# Mutations in a minibinder designed against epoxide hydrolase EphG

Target, EphG from Mycobacteriales: MTDEAPETLVPTTDNASLVEKFLFALADEDFDTVESLAAPELVWQNVGLPSIRGRARIMALLRRGEGKVGFAVKFHRIAGEGNTVLTERTDAIIIGPLRLQFWVCGAFELRDGQITLWRDYFDLLDCLVKAPLRAIAGIAIPSLRPRF

Starting binder, 77 residues: GNFFDYLERFFEFYDEIADDEDGFDDDGEGFERLLLFAFDILDDDDSLESKFAAFFALPFTFVLTFIEYNYRQYYHQ

This is the structural model for those sequences.
Amino acid sequence: MTDEAPETLVPTTDNASLVEKFLFALADEDFDTVESLAAPELVWQNVGLPSIRGRARIMALLRRGEGKVGFAVKFHRIAGEGNTVLTERTDAIIIGPLRLQFWVCGAFELRDGQITLWRDYFDLLDCLVKAPLRAIAGIAIPSLRPRF
Amino acid sequence: GNFFDYLERFFEFYDEIADDEDGFDDDGEGFERLLLFAFDILDDDDSLESKFAAFFALPFTFVLTFIEYNYRQYYHQ
């Protein structure tokens, strides 16, 4: 990776870098890049909920929020081995002044440079209780807002 | 609409999906429909009321789907 000078965000076309590119592209609403990195048989799984299967179906959901529902991601850790990439992140869903921020751990599988599995694990207490409270408080107290 | 009208319509739509025996099965269609309804609130107008309503509808989408999928659908596998 970048050891001394952060010149590259993708120093090689390794799987970890592709996952980073995928999520940052989503945050930039660069859906063409998001779609290019997704395999046709992509599975989007939020653990505990039913999986959404198929790139076209998933992309329709993601594009539906363009300009209205924002996404932000901060990677704390990312590690790839073989076809698997594991991530520890803070994600945010943004609607106007409201920011729903939560911890996420993700497992990604790739094949031929495209993602076949996008599986996110998140803490329901964090997502359903603490994040909504932080979002409302963050309107009034800037120090509680997400840092991305 | 106003904030409570948006949420009332959201929960009425949830009830419609939940009344279907297969509404929250493992193909994810029920989750997808409910999520899209939350996004539809944002298309109705550009008010803070629609934004607040959509913001709360999203966590409810996850909670309601979790309940329906894991407690009823689980026992049918």

All structures and binding changes were computed by a model that evaluated predicted interfaces; none was measured.

## Variant 1: p.Asp27Asn and p.Ala38Met

Binder loop residue Asp27 made a backbone hydrogen bond with target Arg57, while Ala38, in helix 2, had no persistent contact. The pair was predicted to boost binding and became the working design. Asn27 kept the bond, and Met38 grazed target Val69 and Ile95. Binder Phe39 and Leu58 also reached target Gly65 and Ile93, respectively. Broader nonpolar packing may have helped, but neither mutation was tested alone.

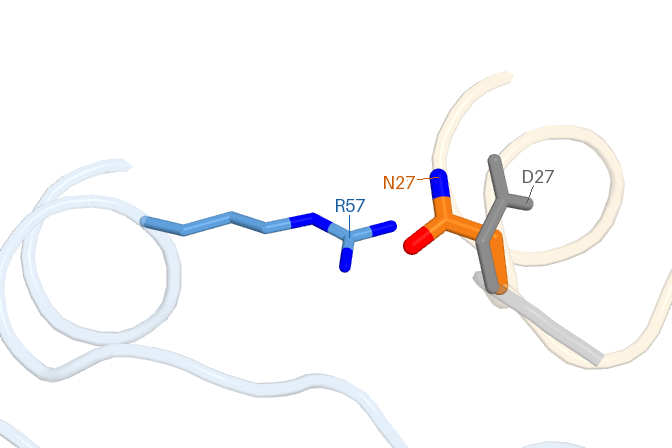
Close-up of p.Asp27Asn with target Arg57, showing the old side chain in gray, the new one in orange and target residues in blue. Throughout, dashed lines are the polar contacts of just the one model drawn; a bond that most other predictions lack is treated as absent in the text.

## Variant 2: p.Ile41Val

Ile41, in binder helix 2, made no lasting target contact. Computed binding went down sharply, and the mutation was discarded. Val41 was equally uninvolved, but packing shifted elsewhere, with some contacts appearing and those to target Ile93 and Phe122 among the losses. The shorter side chain may have supported the binder's helices less well.

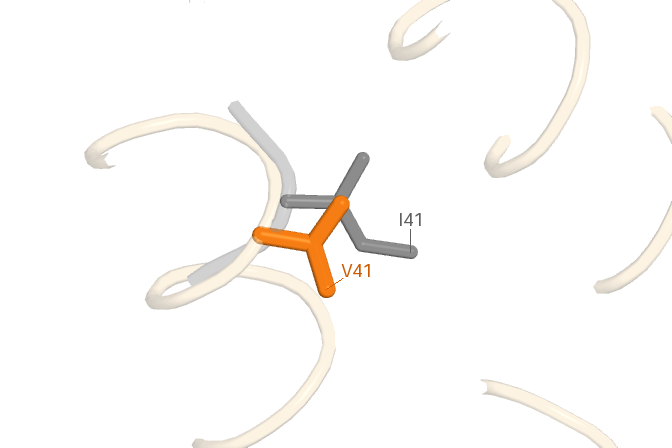
Close-up of p.Ile41Val, with no target residue near enough to draw.

## Variant 3: p.Ala57Ile and p.Val63Leu

In binder helix 3, Ala57 had no steady target partner and Val63 rested against target Leu128. This variant came out ahead in the prediction and replaced the working design. Ile57 stayed off the interface, and Leu63 met target Val129. Leucine's longer reach and greater helix preference may have suited this nonpolar patch, although Ile57 could have contributed indirectly.

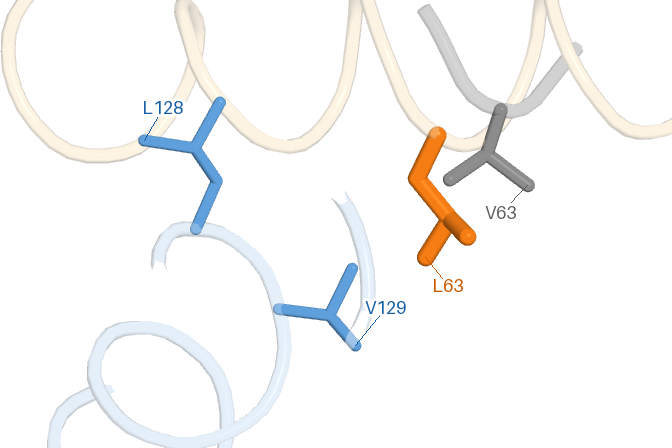
Close-up of p.Val63Leu with target Leu128 and Val129.

## Variant 4: p.Ala54Gly and p.Phe55Trp

Binder Ala54 lay against target Ile95, and neighboring Phe55 against target Leu98, Arg99 and Leu100. The variant was predicted to bind far worse and was dropped. Gly54 only skimmed Ile95, while Trp55 contacted target Leu98, Leu100, Pro132 and Ala135. Glycine may have loosened helix 3, or tryptophan may have been too bulky for this site.

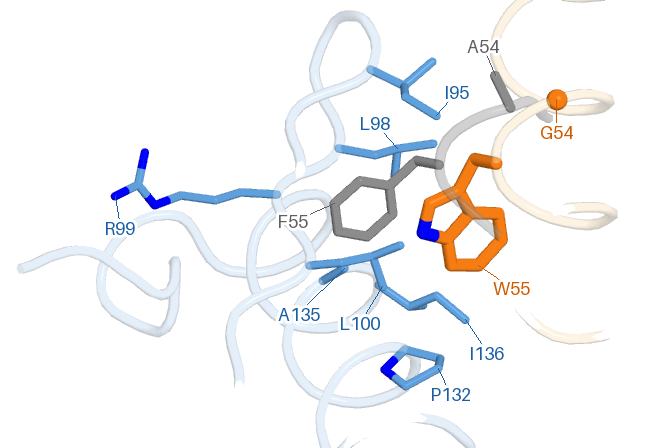
Close-up of p.Phe55Trp and p.Ala54Gly with target residues including Ile95, Leu98, Leu100, Pro132 and Ala135.

## Variant 5: p.Met38Glu and p.Phe55Tyr

Binder Met38 brushed target Val69 and Ile95, and Phe55 sat on target Leu98, Arg99 and Leu100. By the model, the pair was much less likely to bind, so it was not kept. Glu38 had no steady contact, and Tyr55 touched the same residues that tryptophan had. Either a charge or a hydroxyl could have been costly beside these nonpolar surfaces.

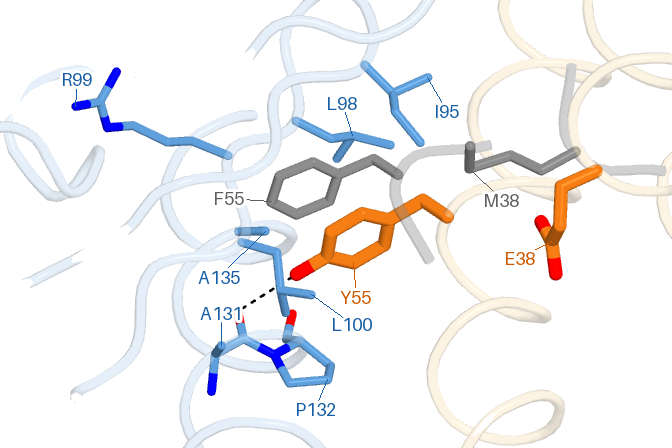
Close-up of p.Phe55Tyr and p.Met38Glu with target residues including Ile95, Leu98, Leu100 and Pro132.

## Variant 6: p.Glu32Met

Glu32, in binder helix 2, formed a salt bridge with target Arg57 and packed against it and Leu61. The mutation was predicted to diminish binding greatly and was rejected. Met32 contacted target Ile52 instead, while binder Glu29 paired with Arg57. That substitute bridge apparently could not replace a glutamate providing both charge and packing.

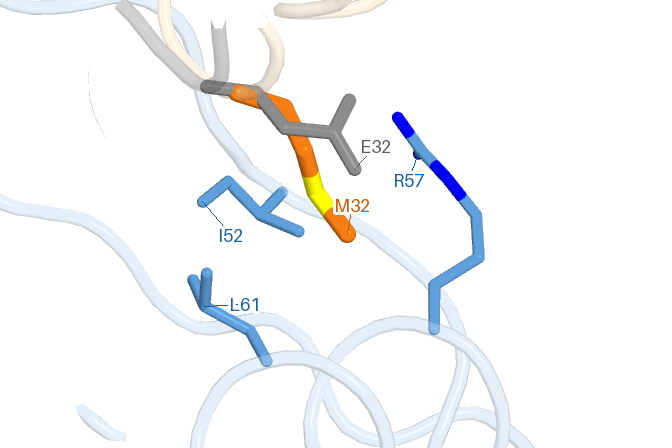
Close-up of p.Glu32Met with target Ile52, Arg57 and Leu61.

## Variant 7: p.Met38Leu and p.Phe62Leu

Binder Met38 lightly touched target Val69 and Ile95; Phe62, in helix 3, packed against target Asn46, Leu49, Phe122 and Leu124. The pair came out behind in the prediction and was set aside. Leu38 only grazed Val69, and Leu62 made marginal contact with target Leu49 and Leu128. Thinner packing at position 62 was a plausible cause, though not an isolated one.

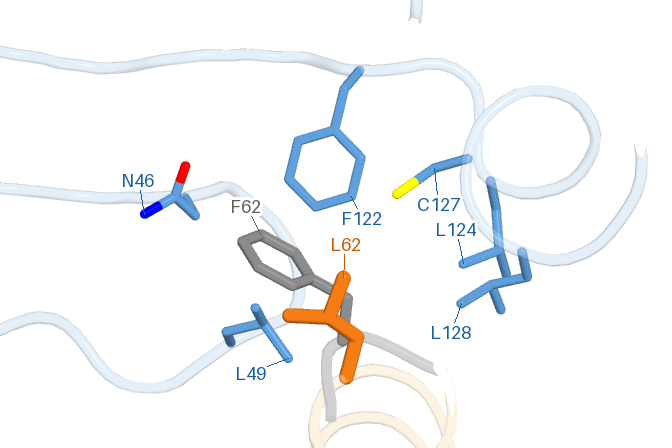
Close-up of p.Phe62Leu with target residues including Asn46, Leu49, Phe122 and Leu124.

## Variant 8: p.Asn27Ile

Binder Asn27 was linked to target Arg57 by a backbone hydrogen bond. Computed binding fell steeply, and asparagine was retained. Ile27 preserved the bond, so the local contacts did not explain the result. A branched, hydrophobic side chain may have suited this acidic binder loop poorly.

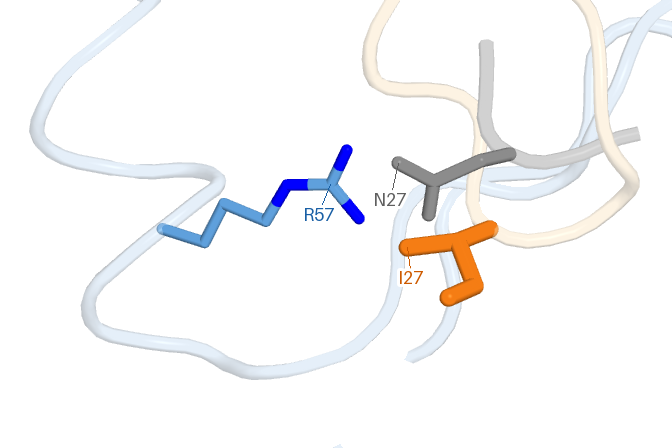
Close-up of p.Asn27Ile with target Arg57.

## Variant 9: p.Asp25Glu and p.Asp46Asn

In the binder's loops, Asp25 brushed target Pro50 and Asp46 brushed target Lys68. The variant came out far behind in the prediction and was abandoned. Glu25 still skimmed Pro50, but Asn46 lost its contact, and a backbone hydrogen bond between binder Leu42 and Lys68 disappeared. Removing a negative charge near the lysine may have mattered, as may altered loop geometry.

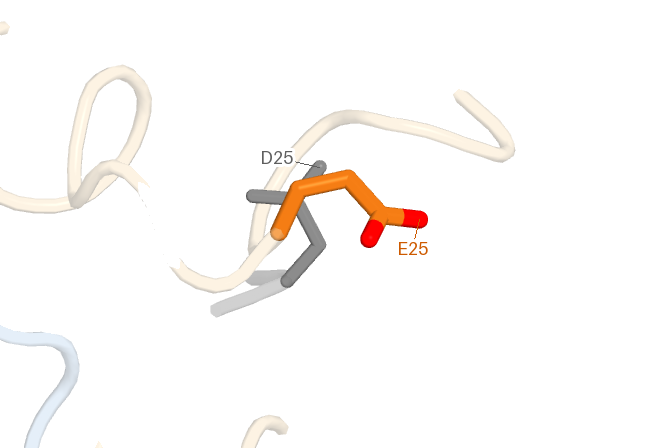
Close-up of p.Asp25Glu, with no target residue within drawing distance.

## Variant 10: p.Phe4Met and p.Gly28Ser

Phe4, in binder helix 1, rested on target Ile139, while loop residue Gly28 lay at the edge of target Pro50, Ser51 and Arg57. The pair was predicted to bind much worse and was discarded. Met4 had no lasting contact, and Ser28 grazed only Arg57. Binder Asn27 lost its bond with that arginine, and Glu32 its packing on Arg57 and Leu61. The loop may have needed a backbone shape that glycine adopts more easily.

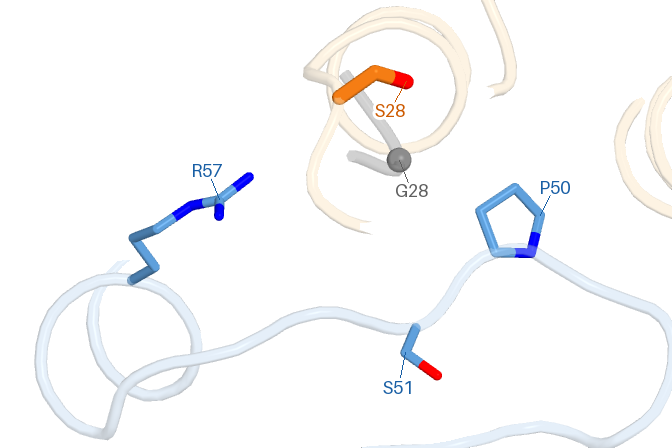
Close-up of p.Gly28Ser with target Pro50, Ser51 and Arg57.

## Variant 11: p.Phe3Val and p.Phe4Gly

Binder Phe3 had no persistent target contact, whereas Phe4 touched target Ile139. Computed binding was essentially unchanged, and the working design stood. Neither new residue engaged the target. The Phe4 contact therefore seemed dispensable, pointing to p.Gly28Ser as the likelier problem in variant 10.

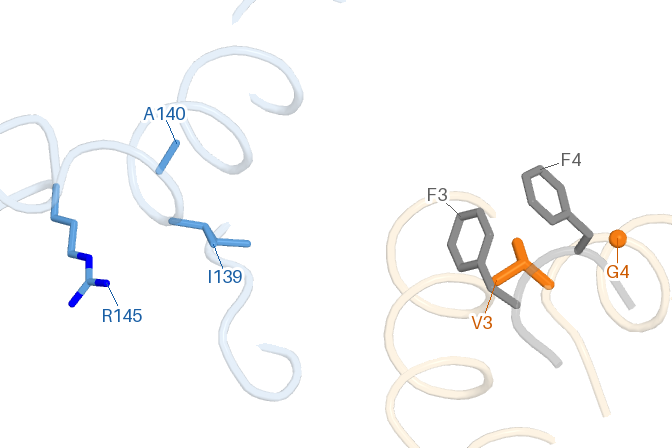
Close-up of p.Phe4Gly and p.Phe3Val with target Ile139, Ala140 and Arg145.

## Variant 12: p.Pro59Leu

Pro59, within binder helix 3, contacted target Leu128 and Pro132. The mutant was more likely to bind, by the model, and became the working design. Leu59 packed against target Leu100 and Pro132, and binder Phe52 reached target Ile139. Leucine probably fitted this hydrophobic surface while restoring a helical backbone hydrogen bond that proline cannot donate.

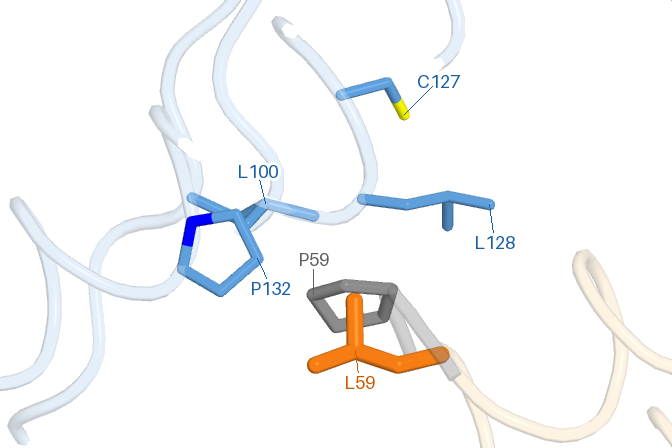
Close-up of p.Pro59Leu with target Leu100, Cys127, Leu128 and Pro132.

## Variant 13: p.Ile67Thr

Ile67, in binder helix 3, had no steady target partner. Predicted binding stayed about level, and the mutation was not adopted. Thr67 also remained off the interface, which probably explained why its polarity was tolerated.

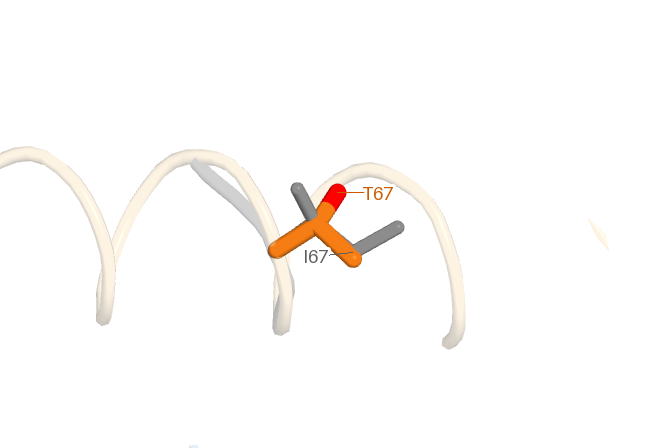
Close-up of p.Ile67Thr, with no target residue close enough to appear.

## Variant 14: p.Ser50Ala and p.Phe62Met

Binder Ser50 made no lasting contact, and Phe62 now lay against target Leu49 and Phe122. The pair was predicted to bind about as well as the working design, which was kept. Ala50 gained no partner, while Met62 packed against target Phe122, Cys127 and Leu128. Flexible methionine may have filled this site better than leucine did, suggesting that an aromatic ring was not essential.

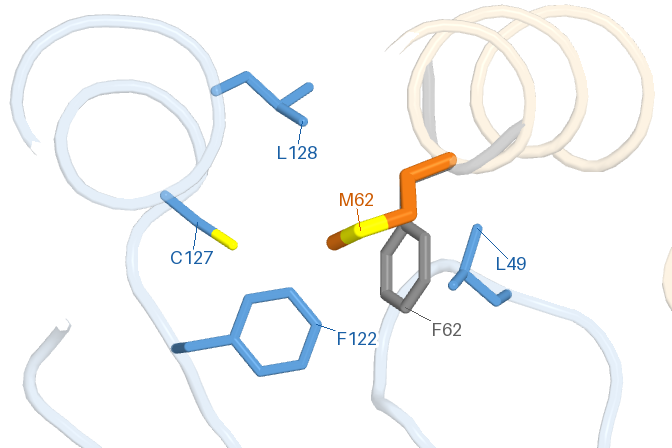
Close-up of p.Phe62Met with target Leu49, Phe122, Cys127 and Leu128.

## Variant 15: p.Asp40Tyr and p.Ala54Ile

Asp40, in binder helix 2, formed a salt bridge with target Arg64, and Ala54 now only skimmed target Ile95. Together the mutations were predicted to diminish binding severely, and both were dropped. Tyr40 merely brushed Arg64, whereas Ile54 packed against Ile95. The lost charge pair was a likely cause, although crowding by isoleucine could not be excluded.

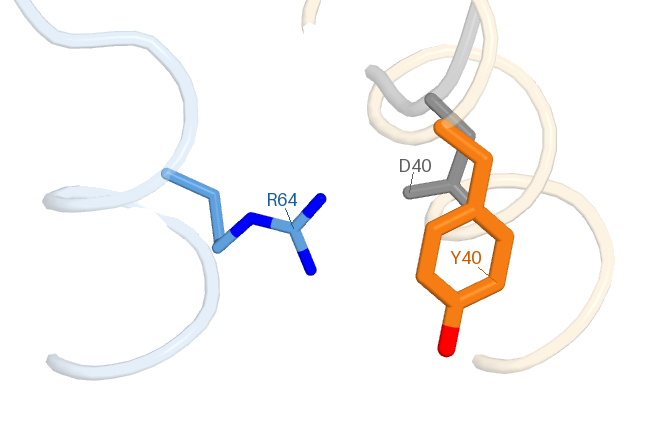
Close-up of p.Asp40Tyr with target Arg64.

## Variant 16: p.Asn70His

Asn70, late in binder helix 3, hydrogen-bonded to the backbone of target Gly48. Computed binding hardly moved, so asparagine stayed. His70 made the same bond, suggesting that either polar side chain could serve.

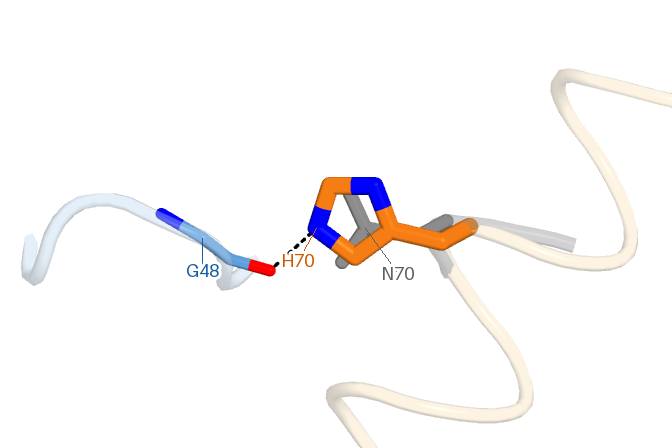
Close-up of p.Asn70His with target Gly48.

## Final design: p.Asp27Asn, p.Ala38Met, p.Ala57Ile, p.Pro59Leu and p.Val63Leu

Variant 12 was the best overall. It was predicted to bind far better than the starting binder, and its interface was modelled with confidence.

Final binder: GNFFDYLERFFEFYDEIADDEDGFDDNGEGFERLLLFMFDILDDDDSLESKFAAFFILLFTFLLTFIEYNYRQYYHQ

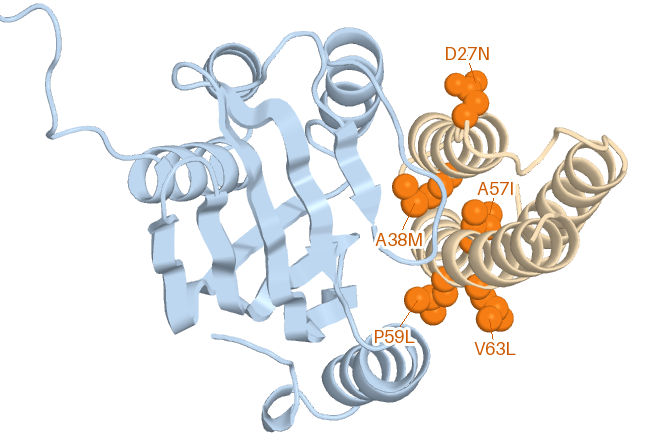
The final complex, with the target in pale blue, the binder in pale orange and side chains that differ from the start as orange spheres.

## What the predictions favored against EphG

The predictions favored a broad hydrophobic face on binder helix 3. Phe52, Phe55, Leu58, Leu59 and Leu63 covered target Ile93, Leu98, Leu100, Leu128, Pro132, Ala135 and Ile139, with leucine preferred to proline at position 59. Binder Phe62, Thr65, Phe66 and Tyr69 extended this face over target Gly48 to Pro50, Phe122 and Leu124. Position 62 accepted phenylalanine or methionine, and position 70 a hydrogen-bonding asparagine or histidine.

On helix 2, the favored designs combined nonpolar packing by Phe31, Leu36, Phe39 and Leu42 with acids facing the target's arginines: Glu32 for Arg57, and Asp40 and Asp43 for Arg64.

The clearest binder changes to avoid, each tested alone, were methionine at 32, isoleucine at 27 and valine at 41. Evidence from paired mutations also argued, less firmly, against replacing Gly28, Ala54 or Phe55, removing the charge at 40 or 46, and placing glutamate at 38 or leucine at 62.